# Nanobody design against the Streptomyces SMP-30/Gluconolaconase/LRE-like region-containing protein

Target: MEAAPGGTPRRVAALPTDGLPNGLALDPAGSTLYVADSSKSTVWAVPASGGKATAWLTDPALSPDPSVPFGANGLRFHRGAVWVSNSAQGTLLRIPVTATGARAGSTP

Starting nanobody, numbered sequentially: QVQLQESGGGLVQAGGSLRLSCAASGSGSRFLLTGWYRQAPGKQRELLASITSHGVTGYADSVKDRFTISRDNAKNTVYLQINSLKPEDTAVYYCNSYRLTSEGELRVYWGQGTQVTVSS

Here is the predicted structure of the unmutated complex.
């Protein structure tokens, strides 16, 4: 059930309670959220209208540095790709996305 | 509980500009992302711009040269500057906020909308 504008907040998804979700991005159509979870080394894909969170990408490049407890992973959708920063590791990962939202592959 | 209030809409001549505001109040969740959307009569609501808690912005191709999203952390307010307005920009403009509870629940909050009307 979609919340009306100005109405009661709507549940979008449950994310793992032992995770560390941080960065979030919307695809250009506003239909899919990508959520970085550095403790799970995972980007979750979630329907923006609400639904099941699925593991879209799990990769060690998304892991936190033990010395930086949060805020390590930013997300951005840009030029047909999801970009994931990990400031704790000083890395930026580019993950091309197909027109349907499927992952086309990843690059460091 | 978080509440969002849009403001800054109104009637404007073609070529004009407005700054829309999305003010957040309340507590109990962690801010992750705000999106600005619009919905014209008979059309689906469309995403125009977004900004994350890390300051990362995104724009729809149709507006990227004319619209700018920004955030004032001290005021818990997200702005959408809309320039070079055209009659086809006439719509109700909405903001939302995606937020995470300590229980791991991702929630979305919506404002009530602000009308933008662009005359020719």
């Amino acid at each position: 059930m979609e919340a009306a504008p100005g109405g009661t907040p709507r549940r979008v998804a449950a994310l793992p309670t032992d995770g560390l979700p941080n960065g979030l991005a919307l695809d250009p159509a506003g239909s899919t959220l990508y959520v970085a979870d550095s403790s799970k080394s995972t980007v979750w894909a979630v329907p923006a209208s609400g639904g099941k969170a699925t593991a879209w990408l799990t990769d060690p490049a998304l892991s936190p540095d033990p010395s930086v407890p949060f805020g390590a992973n930013g997300l951005r959708f840009h030029r047909g790709a999801v970009w994931v920063s990990n400031s704790a590791q000083g890395t930026l990962l580019r993950i091309p996305v197909t027109a349907t939202g499927a992952r086309a592959g990843s690059t460091p | 509980q978080v509440q969002l209030q849009e403001s800054g809409g109104g009637l404007v001549q073609a070529g004009g500009s407005l700054r829309l505001s999305c003010a957040a109040s309340g507590s109990g969740s962690r801010f992750l992302l705000t999106g600005w959307y619009r919905q014209a009569p008979g059309k689906q609501r469309e995403l125009l711009a977004s900004i994350t808690s890390h300051g990362v912005t995104g724009y729809a191709d149709s507006v990227k040269d004319r619209f700018t999203i920004s955030r004032d952390n001290a005021k818990n307010t997200v702005y959408l500057q809309i320039n070079s307005l055209k009659p086809e920009d006439t719509a109700v403009y909405y903001c939302n906020s995606y937020r995470l509870t300590s229980e791991g629940e991702l929630r979305v909050y919506w404002g009530q909308g602000t009308q933008v009307t662009v005359s020719s």

Every structure and binding outcome described here is computed, not measured.

## Step 1

What does Leu33Tyr/Leu106Ser/Val108Ile do to the starting nanobody, the first baseline?

Prediction: Predicted binding is far weaker, with no reliable placement on the target. In the baseline, binder Leu33 (CDR1) rests against target Leu24, Ala25 and Leu26. Binder Leu106 and Val108 (CDR3) pair through their backbones with a target strand while covering target Val12. Disturbing this nonpolar fit is a plausible cause.

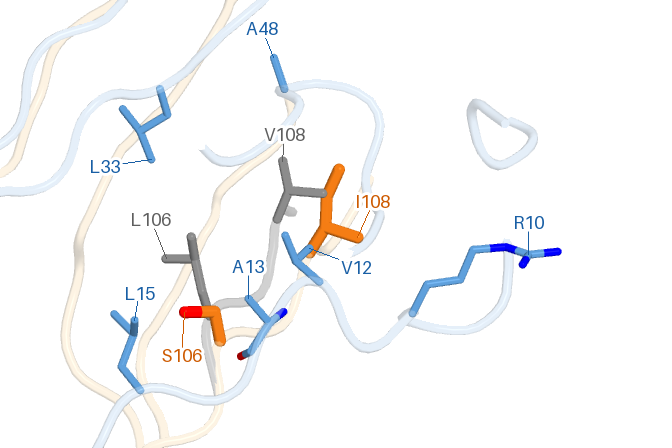
Leu106Ser/Val108Ile near target Arg10, Val12 and Ala13, with old side chains gray, new ones orange and target residues blue. In every panel, a dashed line is a polar contact in that particular model; some don't hold up in repeat predictions, and the text doesn't count them.

## Step 2

How does Leu100Ile/Gly104Leu/Leu106Glu fare in CDR3?

Prediction: The modelled interface deteriorates sharply, leaving the new contacts uncertain. Binder Leu100 originally touches target Pro21, and binder Gly104 hydrogen-bonds to the backbone of target Leu15. Glutamate at 106 would bring a charge against nonpolar target Val12, probably at a cost.

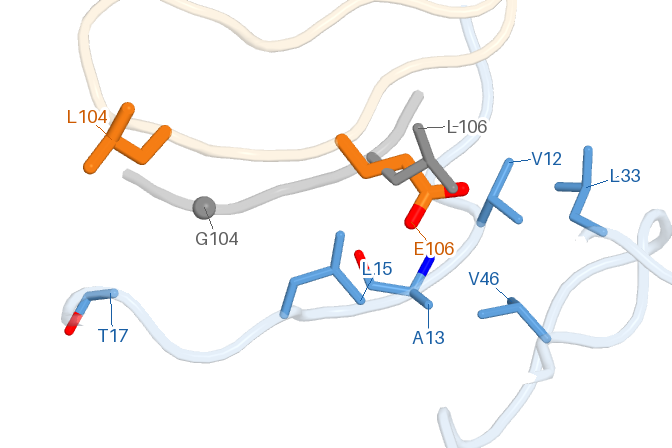
Gly104Leu/Leu106Glu overlaid on the baseline pose, near target Val12 and Leu15.

## Step 3

What follows from Leu106Gly/Val108Ile?

Prediction: The variant is predicted to bind much worse and has no dependable pose. Glycine removes a side chain that covers target Val12, and its flexibility may also loosen the strand pairing.

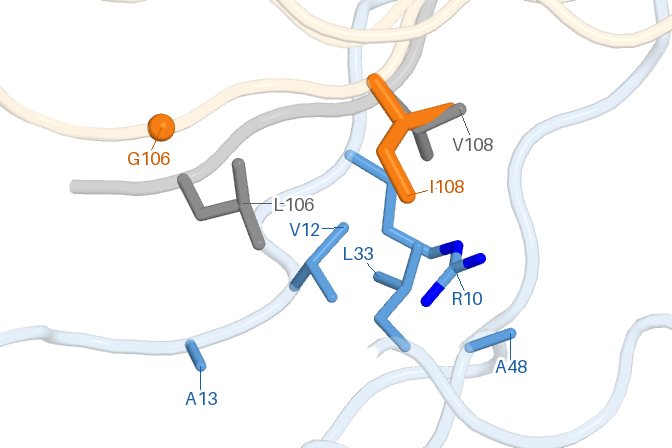
Leu106Gly/Val108Ile overlaid on the baseline pose, near target Arg10 and Val12.

## Step 4

What is the effect of Leu32Gly/Leu33Val/Tyr109Pro?

Prediction: The predicted effect is strongly negative, and the complex is unresolved. The binder's CDR1 leucines, which both touch target Leu24, become smaller, and its aromatic ring beside target Pro9 disappears. Lost packing, or a backbone constrained by proline, could be responsible.

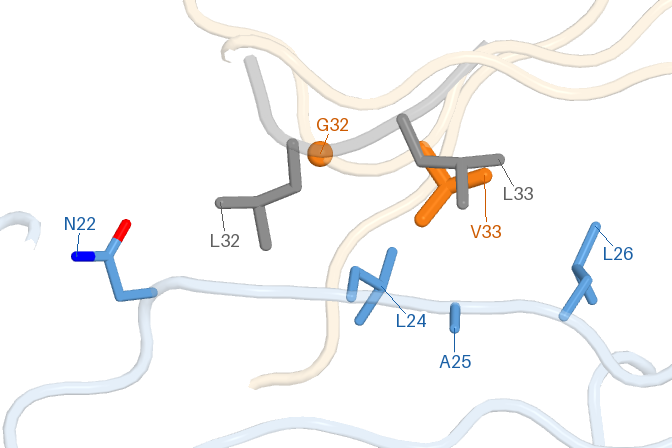
Leu32Gly/Leu33Val overlaid on the baseline pose, near target Leu24, Ala25 and Leu26.

## Step 5

How does Arg30Leu/Gly104Arg/Leu106Ser compare with the baseline?

Prediction: Predicted binding is greatly reduced, with no trustworthy arrangement of the chains. Leucine cannot reproduce binder Arg30's hydrogen bond to the backbone of target Pro21. Serine at 106, shared with step 1, is another suspect.

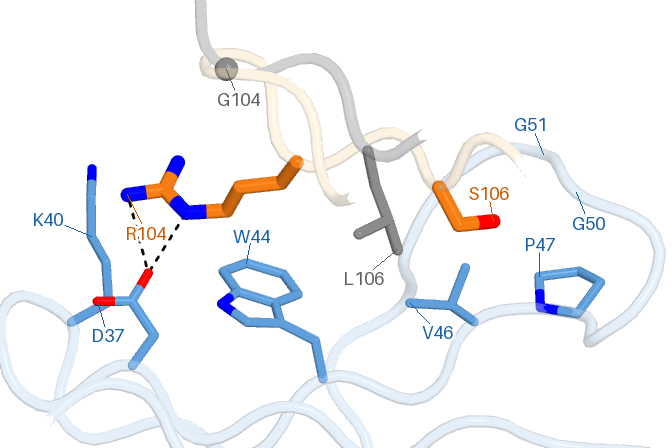
Gly104Arg/Leu106Ser with target Asp37, Lys40, Trp44 and Val46.

## Step 6

What happens with Arg30Thr/Leu32Tyr/Thr57Ser/Leu106Pro?

Prediction: Predicted binding is much weaker, and the binder's position is uncertain. The backbone of binder Leu106 hydrogen-bonds with target Val12 and Ala13. Proline lacks an amide hydrogen and probably interrupts that pairing, though the other substitutions may contribute.

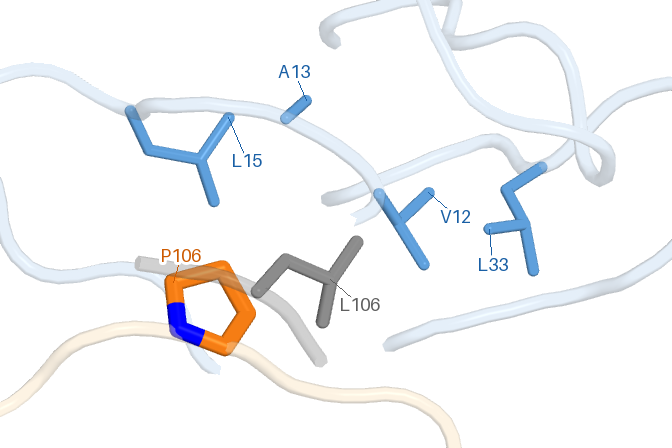
Leu106Pro overlaid on the baseline pose, near target Val12 and Ala13.

## Step 7

What does Leu100Gln/Gly104Lys/Leu106Val do?

Prediction: The variant is predicted to bind worse, again without a reliable pose. Glutamine would put a polar group against target Pro21. Valine shortens binder residue 106 but keeps it nonpolar, which may explain why the loss is smaller than before.

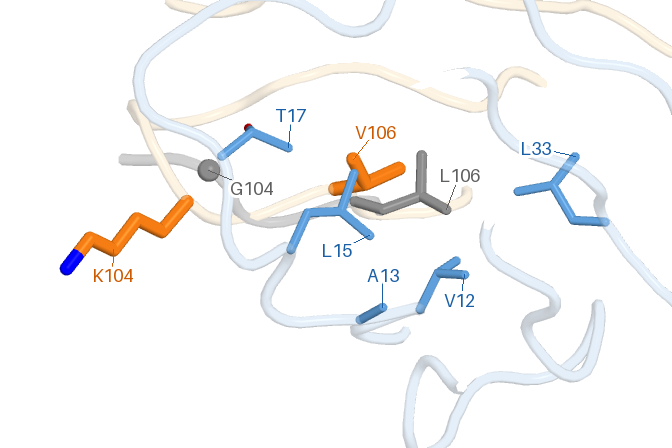
Gly104Lys/Leu106Val near target Val12, Ala13 and Leu15.

## Step 8

How does the interface respond to Thr52Asp/Tyr109Trp?

Prediction: The modelled interface improves, and this variant becomes the baseline. In CDR2, binder Thr52 only grazes target Leu24, whereas aspartate hydrogen-bonds to its backbone. Binder Trp109 keeps the contact with target Pro9 and offers a broader ring to stack against it. Either substitution could supply the gain.

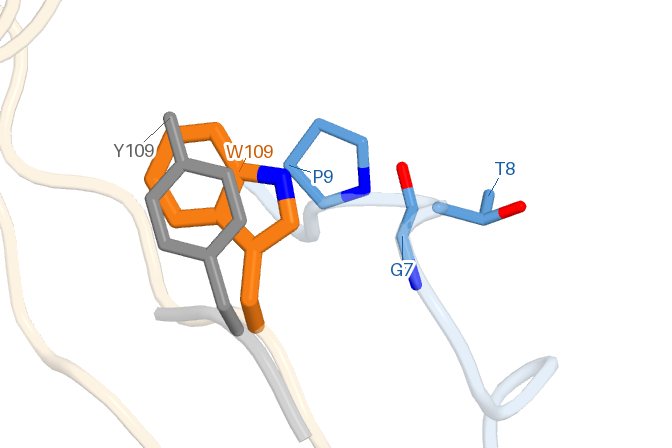
Tyr109Trp near target Gly7, Thr8 and Pro9.

## Step 9

What follows from Leu33Phe/Asp52Leu/Val56Phe/Glu105Tyr?

Prediction: The predicted effect is strongly negative, and no credible complex emerges. The binder gives up the side chains that hydrogen-bond to target Leu24 and form a salt bridge with target Arg11. The bulky phenylalanines may also crowd the interface.

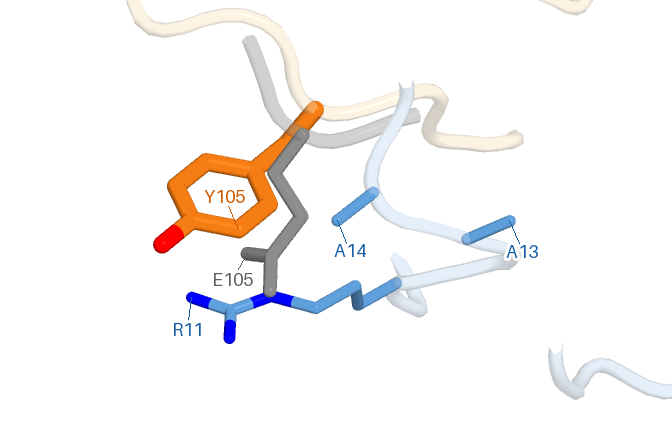
Glu105Tyr near target Arg11, Ala13 and Ala14.

## Step 10

How does Tyr98Gly/Trp109Leu fare?

Prediction: Predicted binding is far weaker, with the pose in doubt. Binder Tyr98 (CDR3) lies against target Val12 and Leu33 and hydrogen-bonds to the backbone of target Ala48. Glycine has no side chain for either role, and leucine at 109 probably covers target Pro9 less well.

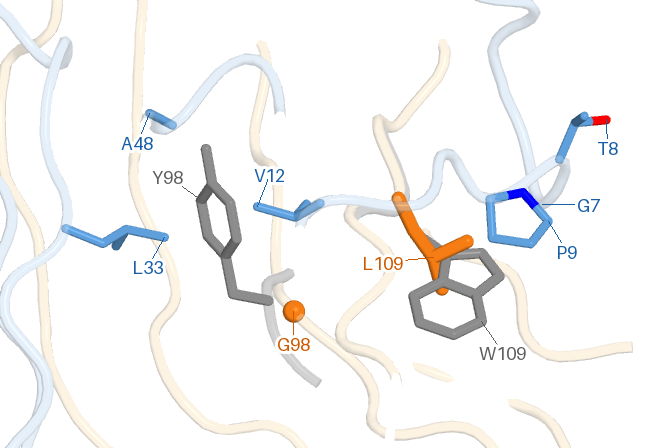
Tyr98Gly/Trp109Leu overlaid on the baseline pose, near target Pro9, Val12 and Leu33.

## Step 11

What is the effect of Leu33Ile/Val108Ile?

Prediction: Predicted binding is reduced. Both isoleucines keep their predecessors' partners, so the local contacts do not explain the result. Elsewhere, binder His54 loses its hold on target Asn22, while binder Tyr94 meets target Pro5.

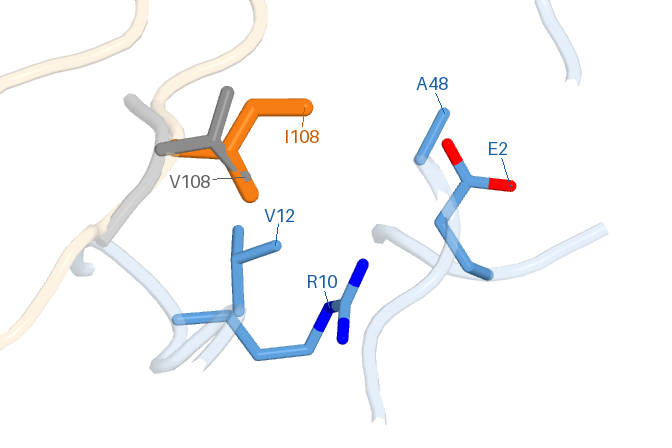
Val108Ile near target Arg10 and Val12.

## Step 12

What happens with Leu32Arg/Gly58Glu/Arg107Tyr?

Prediction: Predicted binding is stronger, and all three substitutions enter the baseline. Where glycine made no lasting contact, binder Glu58 (CDR2) forms a salt bridge with target Arg76, hydrogen-bonds to target His78 and touches target Phe77. An acid plausibly suits this basic patch.

Binder Arg32 trades contact with target Leu24 for a hydrogen bond to the backbone of target Asn22, and binder Tyr107 lies along target Arg10 and Arg11. Together these changes apparently outweigh the hydrogen bonds lost by binder His54 and Tyr98.

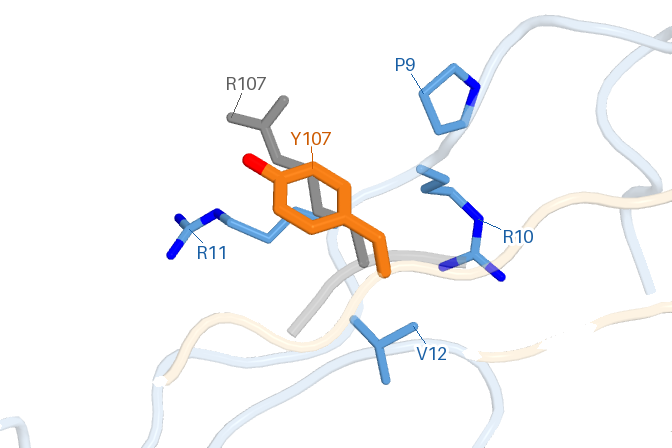
Arg107Tyr near target Pro9, Arg10 and Arg11.

## Step 13

How does Arg32Met/Glu58Gly/Gly104His compare with the baseline?

Prediction: Predicted binding is essentially unchanged, so the baseline stays. Binder Met32 returns to target Leu24, and binder Gly58 loses the glutamate's contacts. Binder His104 keeps its backbone pairing, touches target Leu15, Thr17 and Pro21, and hydrogen-bonds to the backbone of target Pro16. Gains and losses may cancel.

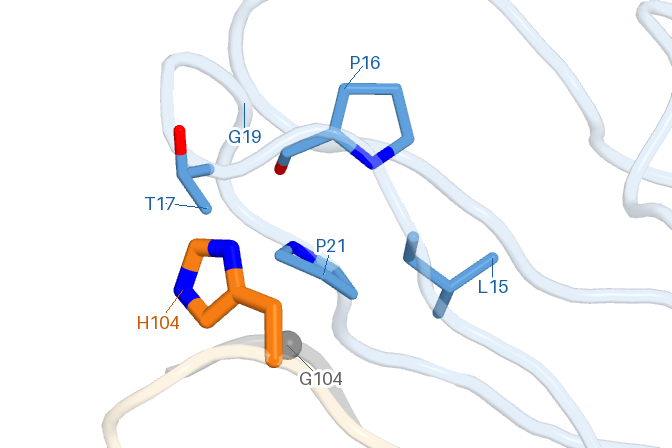
Gly104His near target Leu15, Pro16, Thr17 and Pro21.

## Step 14

What does Glu58Asn/Glu105Phe do?

Prediction: The modelled interface deteriorates. Neutral binder Asn58 hydrogen-bonds to the backbone of target Phe77 but loses the links to target Arg76 and His78. Binder Phe105 settles against target Arg11 and Ala14, apparently without making up the difference.

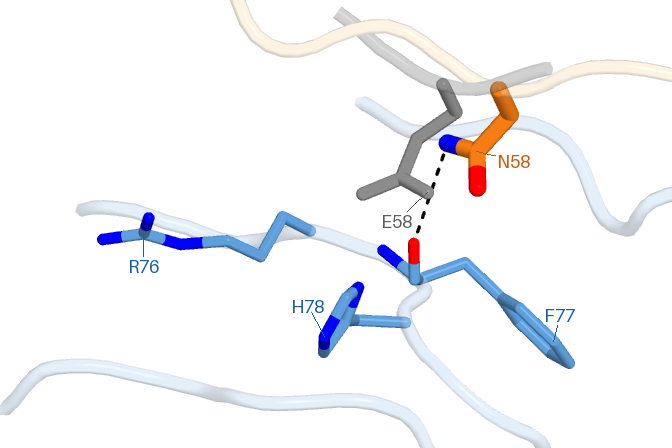
Glu58Asn near target Arg76, Phe77 and His78.

## Step 15

What follows from Leu33Met/Glu58Asp?

Prediction: The predicted effect is negative. Binder Met33 keeps the leucine's partners, but binder Asp58 only brushes target Arg76 and Phe77. Aspartate has glutamate's charge and is one carbon shorter, suggesting that reach matters, although methionine may carry its own cost.

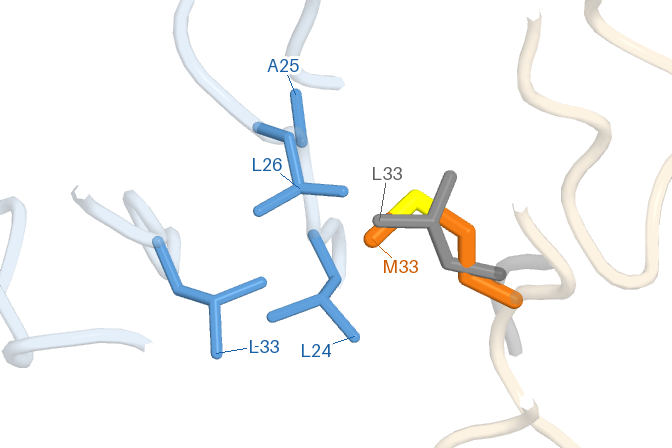
Leu33Met near target Leu24, Ala25 and Leu26.

## Step 16

How does the interface respond to Arg32Leu/Glu58Pro/Tyr98Ala?

Prediction: The modelled interface deteriorates greatly. Binder Leu32 regains target Leu24, but binder Pro58 has no steady partner and binder Ala98 hardly reaches the target. The nanobody shifts, and its framework Tyr37 meets target Gly30. Losing the salt bridge and aromatic packing together probably unseats it.

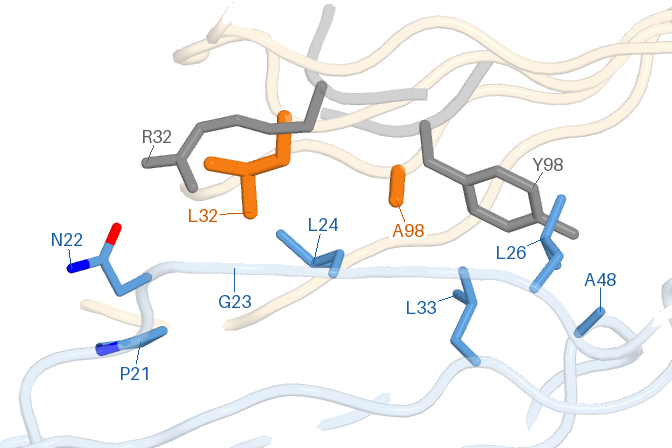
Arg32Leu/Tyr98Ala near target Asn22, Leu24 and Leu33.

## Step 17

What is the effect of Glu58Ile/Tyr98Val/Glu103Trp/Leu106Trp?

Prediction: The variant is predicted to bind far worse and cannot be placed reliably. Binder Glu103 only skims the target, so likelier causes are the lost charge at 58, the lost ring at 98 or tryptophan at 106 crowding target Val12.

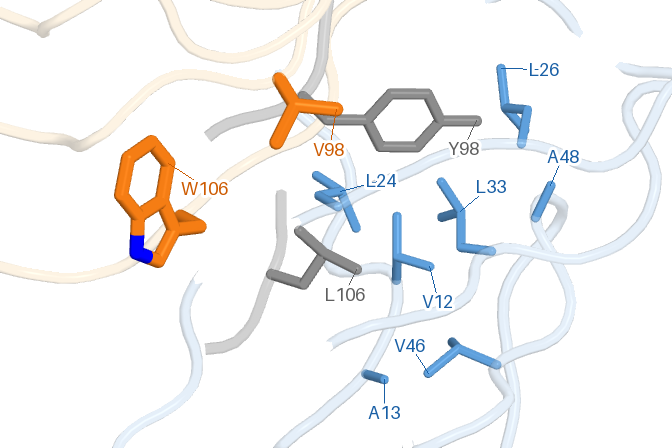
Tyr98Val/Leu106Trp overlaid on the baseline pose, near target Val12 and Leu33.

## Step 18

How does Val56Asn/Thr57Ile/Leu100Ile/Glu105Leu fare?

Prediction: Predicted binding is improved, making this the baseline. Binder residues 56 and 57 keep their contacts with target Arg76. Binder Ile100 reaches target Leu15 as well as Pro21, and binder Leu105 fits against target Arg11 and Ala14, replacing a glutamate that by now makes only glancing contact. Added nonpolar packing is a likely reason, though no substitution is tested alone.

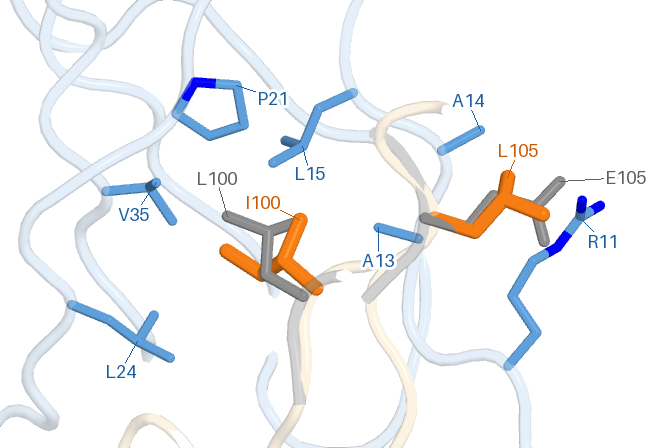
Leu100Ile/Glu105Leu near target Arg11, Ala14, Leu15 and Pro21.

## Step 19

What happens with Gly28Ser/Arg30Ile/His54Asp?

Prediction: Predicted binding is about unchanged, and the baseline stays. None of these CDR1 and CDR2 positions steadily touches the target before or after, which may explain their tolerance. Binder Tyr98 and Leu106 gain contacts without evident benefit.

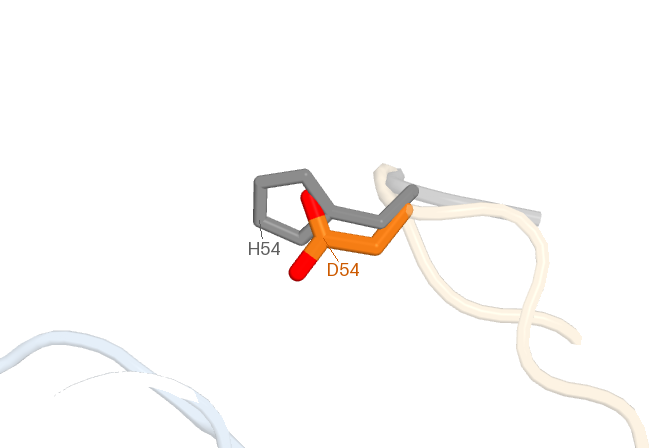
His54Asp, with no target residue close enough to draw.

## What the predictions favor

The best design comes from step 18 and is predicted to bind far better than the start. It carries Leu32Arg/Thr52Asp/Val56Asn/Thr57Ile/Gly58Glu/Leu100Ile/Glu105Leu/Arg107Tyr/Tyr109Trp.

Final sequence: QVQLQESGGGLVQAGGSLRLSCAASGSGSRFRLTGWYRQAPGKQRELLASIDSHGNIEYADSVKDRFTISRDNAKNTVYLQINSLKPEDTAVYYCNSYRITSEGLLYVWWGQGTQVTVSS

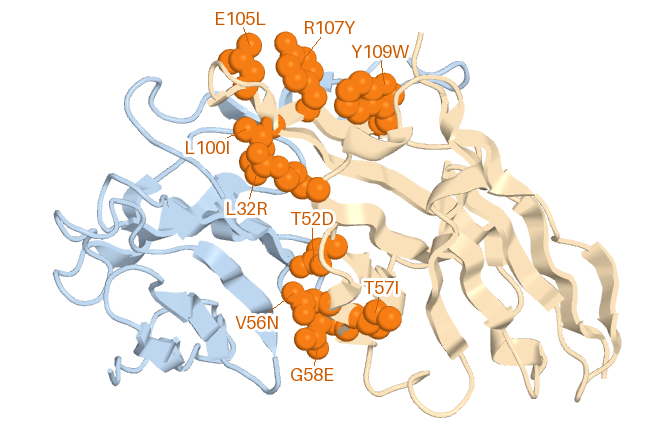
The final complex, with the target pale blue, the binder pale orange and side chains that differ from the start as orange spheres.

The predictions favor a CDR3 whose backbone at 104, 106 and 108 pairs with the target between Arg10 and Leu15. Around that pairing they favor nonpolar binder side chains (Ile100, Leu105, Leu106, Val108) and aromatic ones (Tyr98, Tyr107, Trp109). Elsewhere, they favor binder Leu33 against target Leu24 to Leu26, hydrogen-bonding side chains at binder 32 and 52, and a glutamate at 58 long enough to reach target Arg76 and His78.

They argue against replacing binder Leu33 or Leu106, shrinking binder Tyr98, or shortening or neutralizing binder Glu58 without compensation. Because every substitution comes in a group, these preferences are inferences from combinations.